Scientist: The target is the bacterial endoribonuclease YbeY: MEKNKIHINCQIKNFDKTLVEMMKIAVKTTLARFNEKEHYSLSILICDDDKIKTLNATYRGISSPTDVLSFPTYERLPGTDELYLGDIAISFPTTIRQARENQHPVSQELSLLCIHGVLHLLGYDHETQEEESKMWALQNEILTALGMSTHVSGGLRA

The starting minibinder is: MNNVEYFALLLSSLLASSSKKEGKKEGKMKEARIQLLLIFLESAISGSSRWYISSDDGDVEQQQQ

All structures and effects discussed here come from computation, with nothing measured by experiment.

The first mutant changes the binder's Ala32 to Gln and Asp59 to Gln. What do the original residues touch?

Colleague: Ala32, in helix 2, sits against the target's Thr58, Tyr59 and Phe71, while Asp59 forms a salt bridge with target Lys24. The pair is predicted to be harmful. Gln32 hydrogen-bonds to the Thr58 backbone but leaves Phe71, and Gln59 only grazes Lys24. Losing either the close fit or the charge pairing could explain it.

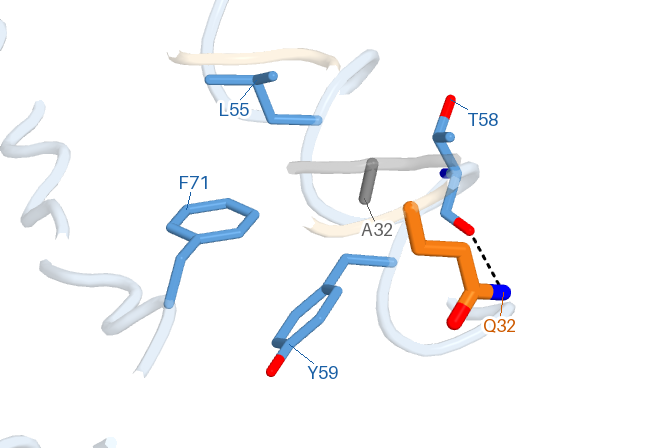
Ala32 to Gln near Thr58, Tyr59 and Phe71, with the old side chain gray, the new one orange and target residues blue. The close-ups each come from a single predicted structure, whose polar contacts are dashed; the discussion ignores those that don't recur across predictions.

Scientist: What about Phe40 to Met with Ser49 to Thr?

Colleague: Phe40 lies across the target's Asn9, Ser43, Ile44, Leu45 and Asp87, and Ser49 hydrogen-bonds to Asn9. Affinity is expected to stay about level. Met40 covers part of the same patch, probably enough of it, and Thr49 preserves the bond. The starting design remains the baseline.

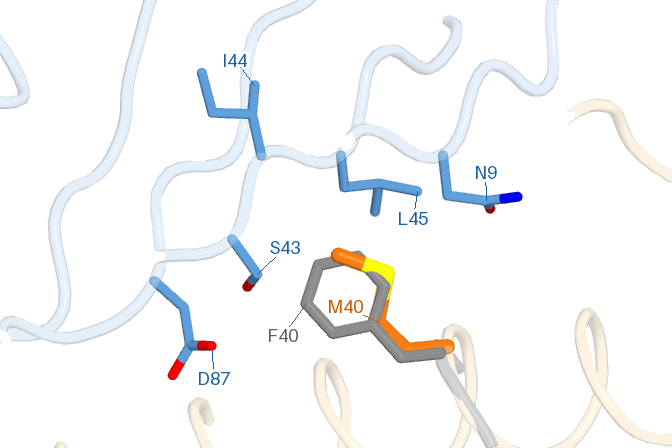
Phe40 to Met beside the target's Asn9, Ser43 and Leu45.

Scientist: And Phe40 to Trp, together with Glu61 to Leu?

Colleague: Phe40 covers that patch, and Glu61 pairs with target Lys17. This is predicted to be very harmful, and no reliable bound arrangement emerges. Tryptophan may be too bulky, and leucine cannot form a salt bridge, but their effects can't be separated.

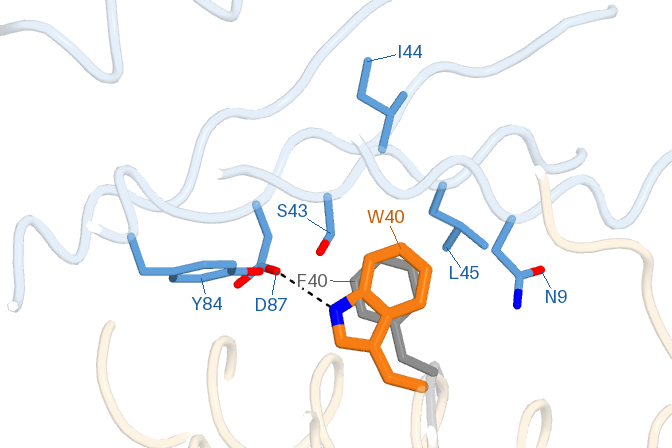
Phe40 to Trp among the target's Asn9, Leu45, Tyr84 and Asp87.

Scientist: Next is Met29 to Phe with Asp56 to Asn.

Colleague: Met29 rests on target Tyr59, and Asp56, in a loop, just brushes target Glu2 and Lys3. The substitutions are predicted to be harmless. Phe29 extends to the target's Phe71 and Pro72, and Asn56 settles against Lys3, yet the added contact brings no clear benefit and neither is kept.

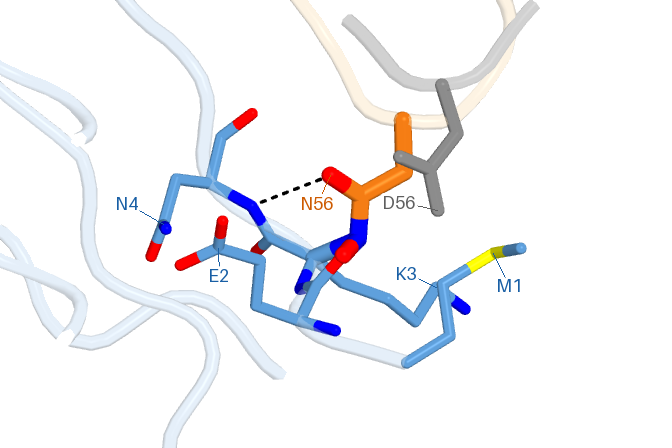
Asp56 to Asn near the target's Glu2, Lys3 and Asn4.

Scientist: How does Asn3 to His fare with Asp59 to Glu?

Colleague: Asn3 hydrogen-bonds to target His7, and Asp59 holds target Lys24. The mutant is expected to reduce affinity. His3 hardly reaches His7, and Glu59 finds no stable partner. Glutamate has the same charge as aspartate, so the salt bridge may also depend on side-chain length.

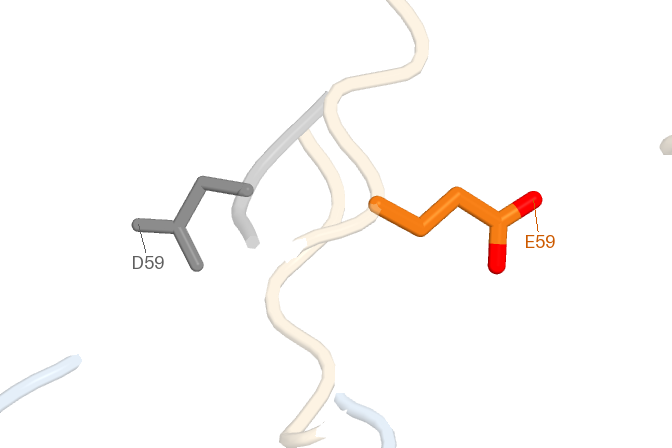
Asp59 to Glu, with the old binder laid onto the new pose and no target residue close enough to draw.

Scientist: Suppose we combine Leu10 to Phe, Ile39 to Val and Ile53 to Ser.

Colleague: On the target, Leu10 touches Leu77 and Tyr84, Ile39 touches Leu45 and Lys51, and Ile53 touches His7. Together these are predicted to be severely harmful. Phe10 keeps its partners, but Val39 loses Lys51 and Ser53 pulls away from His7. Trimming two hydrophobic side chains plausibly leaves gaps.

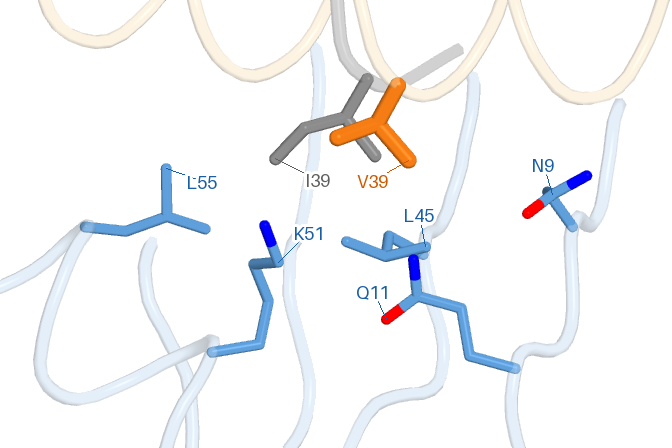
Ile39 to Val near the target's Leu45, Lys51 and Leu55.

Scientist: What happens with Arg33 to Leu, Ile53 to Thr and Ser54 to Tyr?

Colleague: Arg33 lies on target Phe71 and hydrogen-bonds to Thr73. Ile53 meets target His7, while Ser54 pairs its backbone with target Ile6 and bonds to target Lys28. The trio is expected to reduce affinity. Tyr54 gains the target's Ile8 and Val20, but the side-chain bonds to Thr73 and Lys28 disappear, and Thr53 offers His7 less nonpolar surface. Those costs may outweigh the gain.

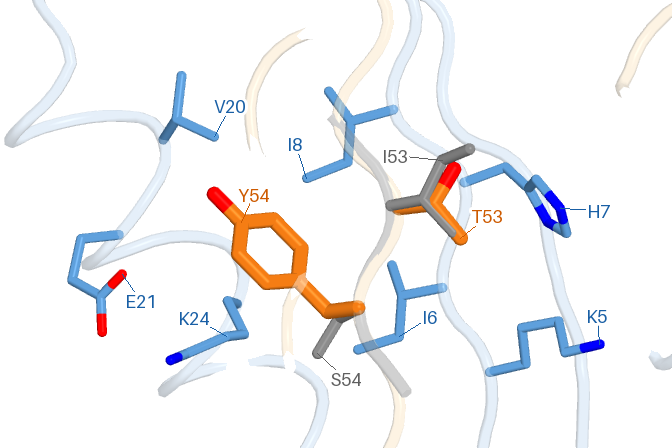
Ser54 to Tyr and Ile53 to Thr beside the target's His7, Ile8, Val20 and Lys24.

Scientist: Now take the binder's Asn3 to Leu, Lys28 to Arg and Glu31 to Lys.

Colleague: Asn3 bonds to target His7, Lys28 skims target Thr58 and Tyr59, and Glu31 leans on Thr58. This set is predicted to be helpful, and it becomes the baseline. The contacts don't show why: Leu3 gives up the hydrogen bond, Arg28 stays peripheral, and Lys31 still leans on Thr58.

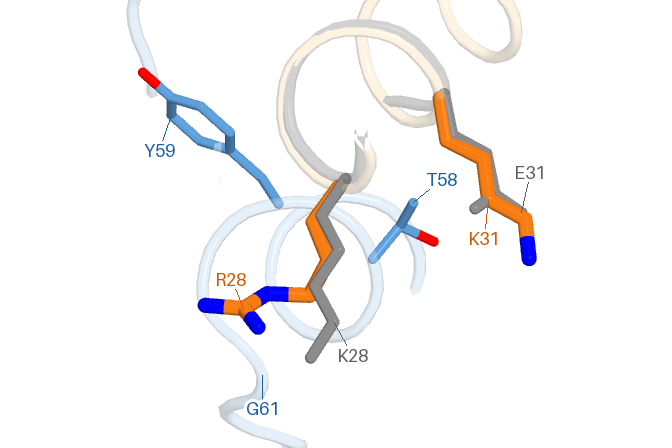
Lys28 to Arg and Glu31 to Lys near the target's Thr58, Tyr59 and Gly61.

Scientist: From there, what do Trp51 to Gln and Ser54 to Phe do?

Colleague: Both sit in the binder's first strand, where Trp51 covers the target's His7, Ile8 and Asn9, and Ser54 adjoins its Ile6, Lys24 and Lys28. The pair is predicted to be harmful. Phe54 spreads over Ile6, Ile8, Val20 and Lys24, whereas Gln51 makes only a hydrogen bond to His7. Losing the broad tryptophan ring is the likelier cost.

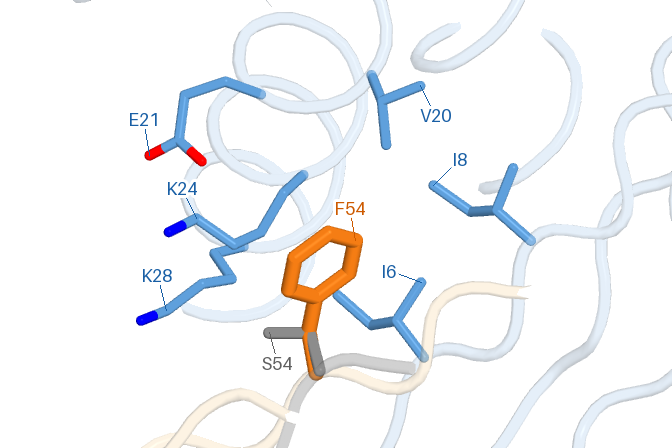
Ser54 to Phe among the target's Ile6, Ile8, Val20 and Lys24.

Scientist: Consider Ile39 to His, Trp51 to Asn and Tyr52 to Lys.

Colleague: Ile39 contacts target Leu45 and Lys51, Trp51 covers the target's first strand, and Tyr52 pairs with its Ile8 and touches Val20. The mutant is expected to reduce affinity sharply. The predicted placement is too uncertain to read contacts from, but making three largely nonpolar side chains polar probably removes too much packing.

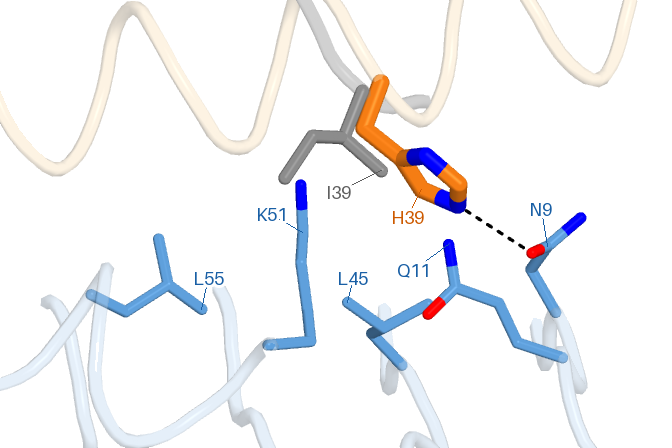
Ile39 to His near the target's Asn9, Leu45 and Lys51.

Scientist: What about Leu36 to Ile with Leu37 to Lys?

Colleague: Leu36 nestles among the target's Leu45, Leu55, Phe71 and Asp87, while Leu37 scarcely meets Asp87. Little change in affinity is expected. Ile36 loses Leu45. Lys37 forms a salt bridge with Asp87 and bonds to target Thr73, which binder Arg33 releases. Gains and losses may cancel, and the baseline stands.

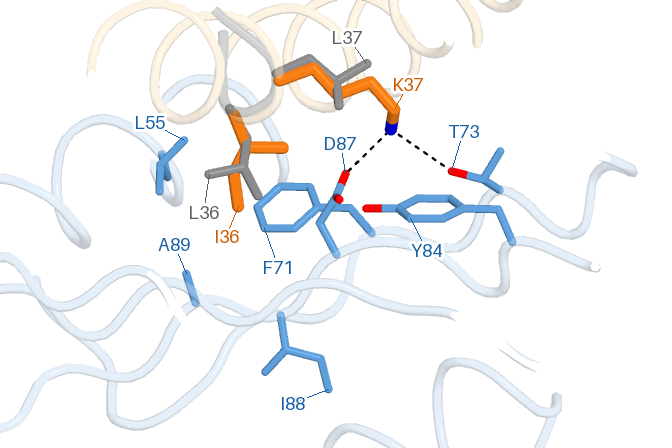
Leu36 to Ile and Leu37 to Lys by the target's Leu55, Phe71, Thr73 and Asp87.

Scientist: And Met29 to Leu with Ser54 to Phe?

Colleague: Met29 touches only target Tyr59, and Ser54 has its backbone pairing with Ile6 and its bond to target Lys28. These are expected to enhance affinity, and both enter the baseline. Leu29 adds target Phe71. Phe54 retains the backbone pairing and covers Ile6, Ile8, Val20 and Lys24, while binder Asp56 now pairs with target Lys28. Burying more nonpolar surface likely helps, though neither substitution can take sole credit. It also points to Gln51 as the earlier liability.

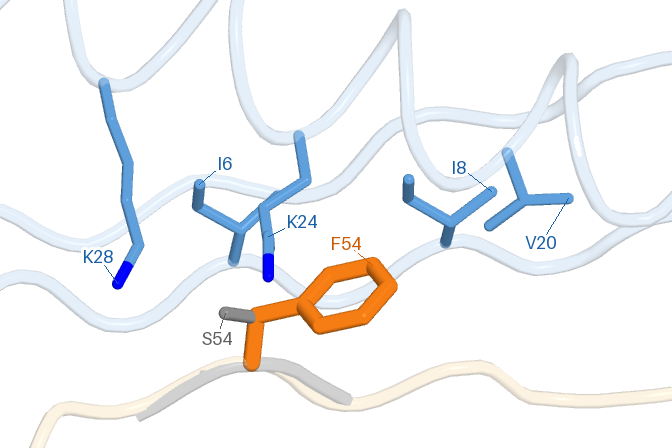
Ser54 to Phe beside the target's Ile6, Ile8, Val20, Lys24 and Lys28.

Scientist: How about Ala32 to Leu and Asp56 to Gln?

Colleague: Ala32 sits against target Thr58, Tyr59 and Phe71, and Asp56 has that salt bridge with target Lys28. The prediction is that they are harmful. Gln56 loses the bridge. Leu32 keeps alanine's partners, but binder Arg28 comes off Tyr59 and Leu29 off Phe71, suggesting that the helix's fit is disturbed.

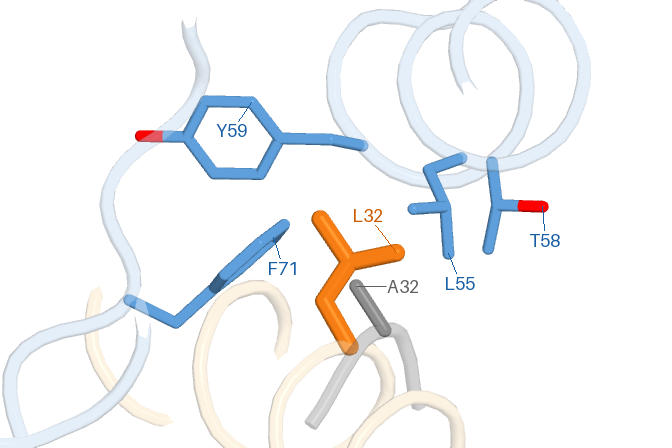
Ala32 to Leu against the target's Leu55, Thr58, Tyr59 and Phe71.

Scientist: What follows from the binder's Ser19 to Lys and Ser43 to Ala?

Colleague: Ser19 is in a loop with no lasting target contact, and Ser43 hydrogen-bonds to target Asn9. Both together are predicted to be harmless. Lys19 stays unengaged and Ala43 drops the bond, which seems dispensable, perhaps because binder Ser49 and Arg50 also hold Asn9.

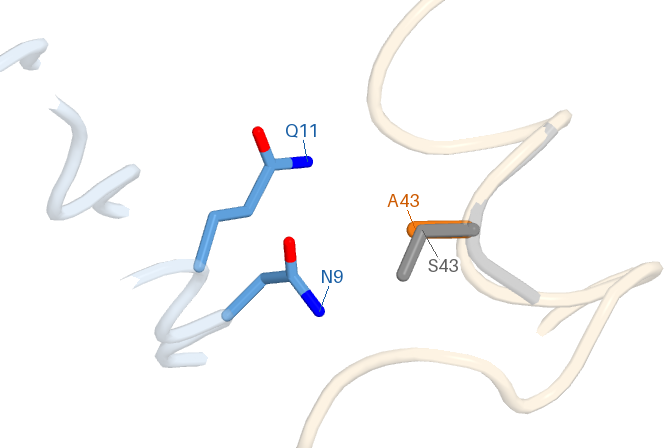
Binder Ser43 to Ala near the target's Asn9 and Gln11.

Scientist: Then Ser13 to Arg with Gln35 to Glu?

Colleague: Ser13 touches target Pro78, and Gln35 bonds to target Thr54 and Thr58. Predicted affinity hardly moves. Arg13 gains a salt bridge with target Glu75, while Glu35 loses the Thr54 bond and binder Leu9 leaves target Leu77. A salt bridge exposed to water may be worth little.

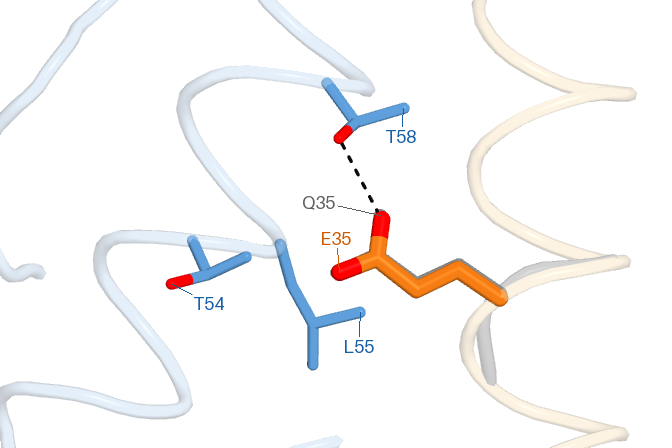
Gln35 to Glu beside the target's Thr54, Leu55 and Thr58.

Scientist: What if Gln35 to Glu is paired with binder Ser43 to Ala?

Colleague: The originals bond to the target's two threonines and Asn9, respectively. This combination is predicted to be harmless too. Glu35 still holds Thr58 and Leu55, so the lost bonds to Thr54 and Asn9 appear to matter little. The baseline is unchanged.

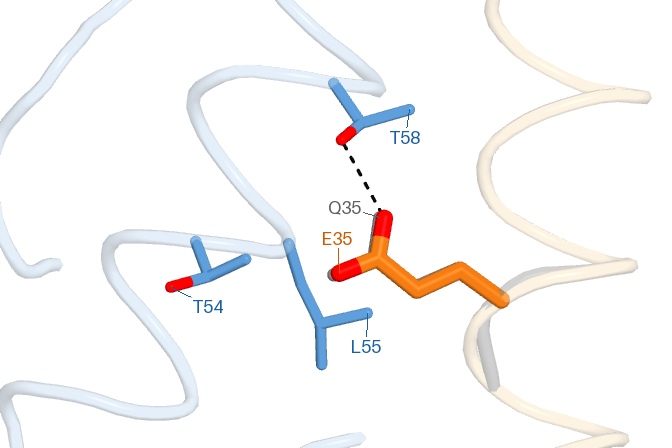
Gln35 to Glu with the target's Thr54, Leu55 and Thr58.

Scientist: Take Ser13 to Thr, Lys31 to Glu and Ala32 to Ser.

Colleague: Ser13 meets target Pro78, Lys31 now only brushes target Thr58, and Ala32 occupies its spot by Tyr59 and Phe71. The substitutions are expected to reduce affinity. Their own partners hardly change, but binder Leu29 again loses Phe71. A hydroxyl may suit that aromatic surface poorly, although Glu31 also reverses part of an earlier favorable set.

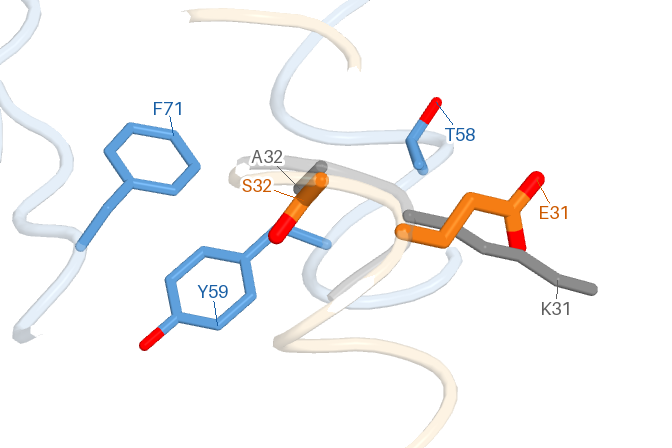
Ala32 to Ser and Lys31 to Glu near the target's Thr58, Tyr59 and Phe71.

Scientist: What of Glu22 to Ser, Phe40 to Met and Ser55 to Gly?

Colleague: Glu22 has no regular partner, Phe40 covers the patch around target Leu45, and Ser55 grazes target Asn4, Lys5 and Lys28. No real shift in affinity is expected, so none is kept. Met40 retains every partner but Asp87, again apparently a workable hydrophobic stand-in. Binder Asp56 loses its salt bridge without evident cost.

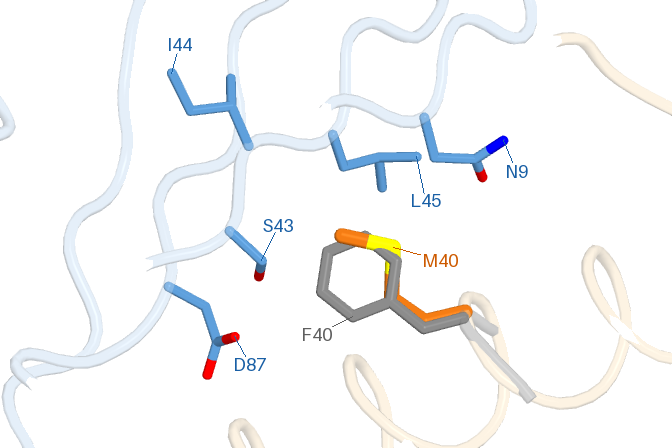
Phe40 to Met over the target's Asn9, Ser43, Ile44 and Leu45.

Scientist: And Leu10 to Arg, Ala32 to Leu and Ile39 to Thr?

Colleague: Leu10 contacts target Leu77 and Tyr84, Ala32 the Tyr59 and Phe71 surface, and Ile39 target Leu45 and Lys51. This mutant is predicted to be strongly harmful. Arg10 puts a charge against nonpolar partners, Thr39 bonds to Lys51 but abandons Leu45, and Leu32 again coincides with its neighbors losing contact. All three may contribute.

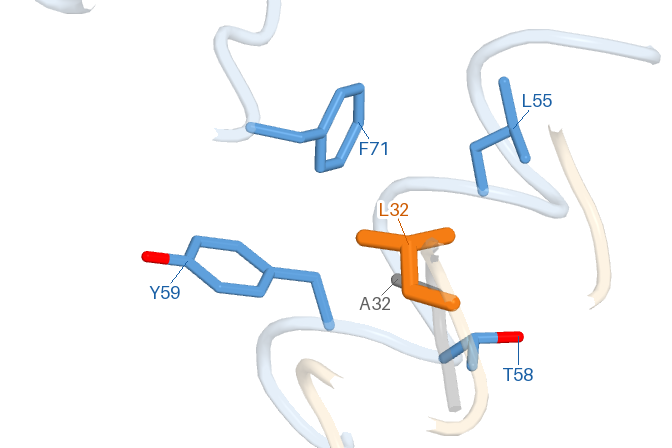
Ala32 to Leu among the target's Leu55, Thr58, Tyr59 and Phe71.

Scientist: Which design comes out best overall?

Colleague: The one carrying Asn3 to Leu, Lys28 to Arg, Met29 to Leu, Glu31 to Lys and Ser54 to Phe. Its interface is confidently predicted, and it is expected to bind more tightly than the start: MNLVEYFALLLSSLLASSSKKEGKKEGRLKKARIQLLLIFLESAISGSSRWYIFSDDGDVEQQQQ

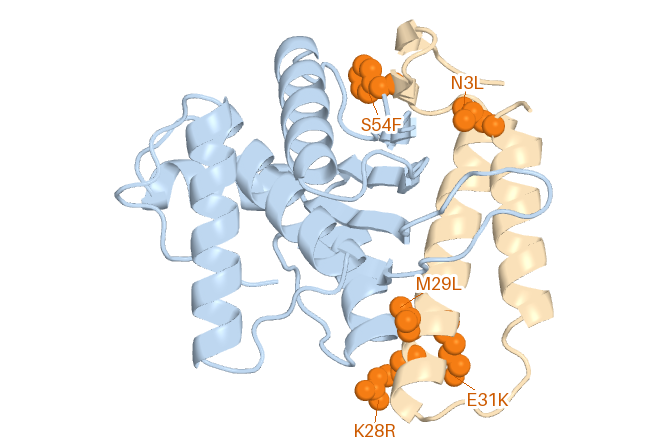
The final complex, with the target pale blue, the binder pale orange and side chains that differ from the start as orange spheres.

Scientist: So what does this target want from a binder?

Colleague: The predictions favor a strand paired with the target's Ile6 to Cys10, carrying large hydrophobic side chains: Trp51, Tyr52, Ile53 and Phe54. Acidic Asp59 and Glu61 meet target Lys24 and Lys17. In helix 1, Tyr6 and Leu10 cover target Leu77 and Tyr84.

Along helix 2, they favor Leu29 and a small, nonpolar Ala32 against target Tyr59 and Phe71, then Leu36, Ile39 and Phe40 around target Leu45, with methionine tolerated at 40. The hydrogen bonds from binder Ser43 to Asn9 and from Gln35 to Thr54 look optional.

They disfavor replacing Ala32 or Asp59, and making binder positions 39, 51 or 53 smaller or more polar. Those changes always came with others, so each warning is an inference, but new polar contacts repeatedly fail to make up for lost hydrophobic packing.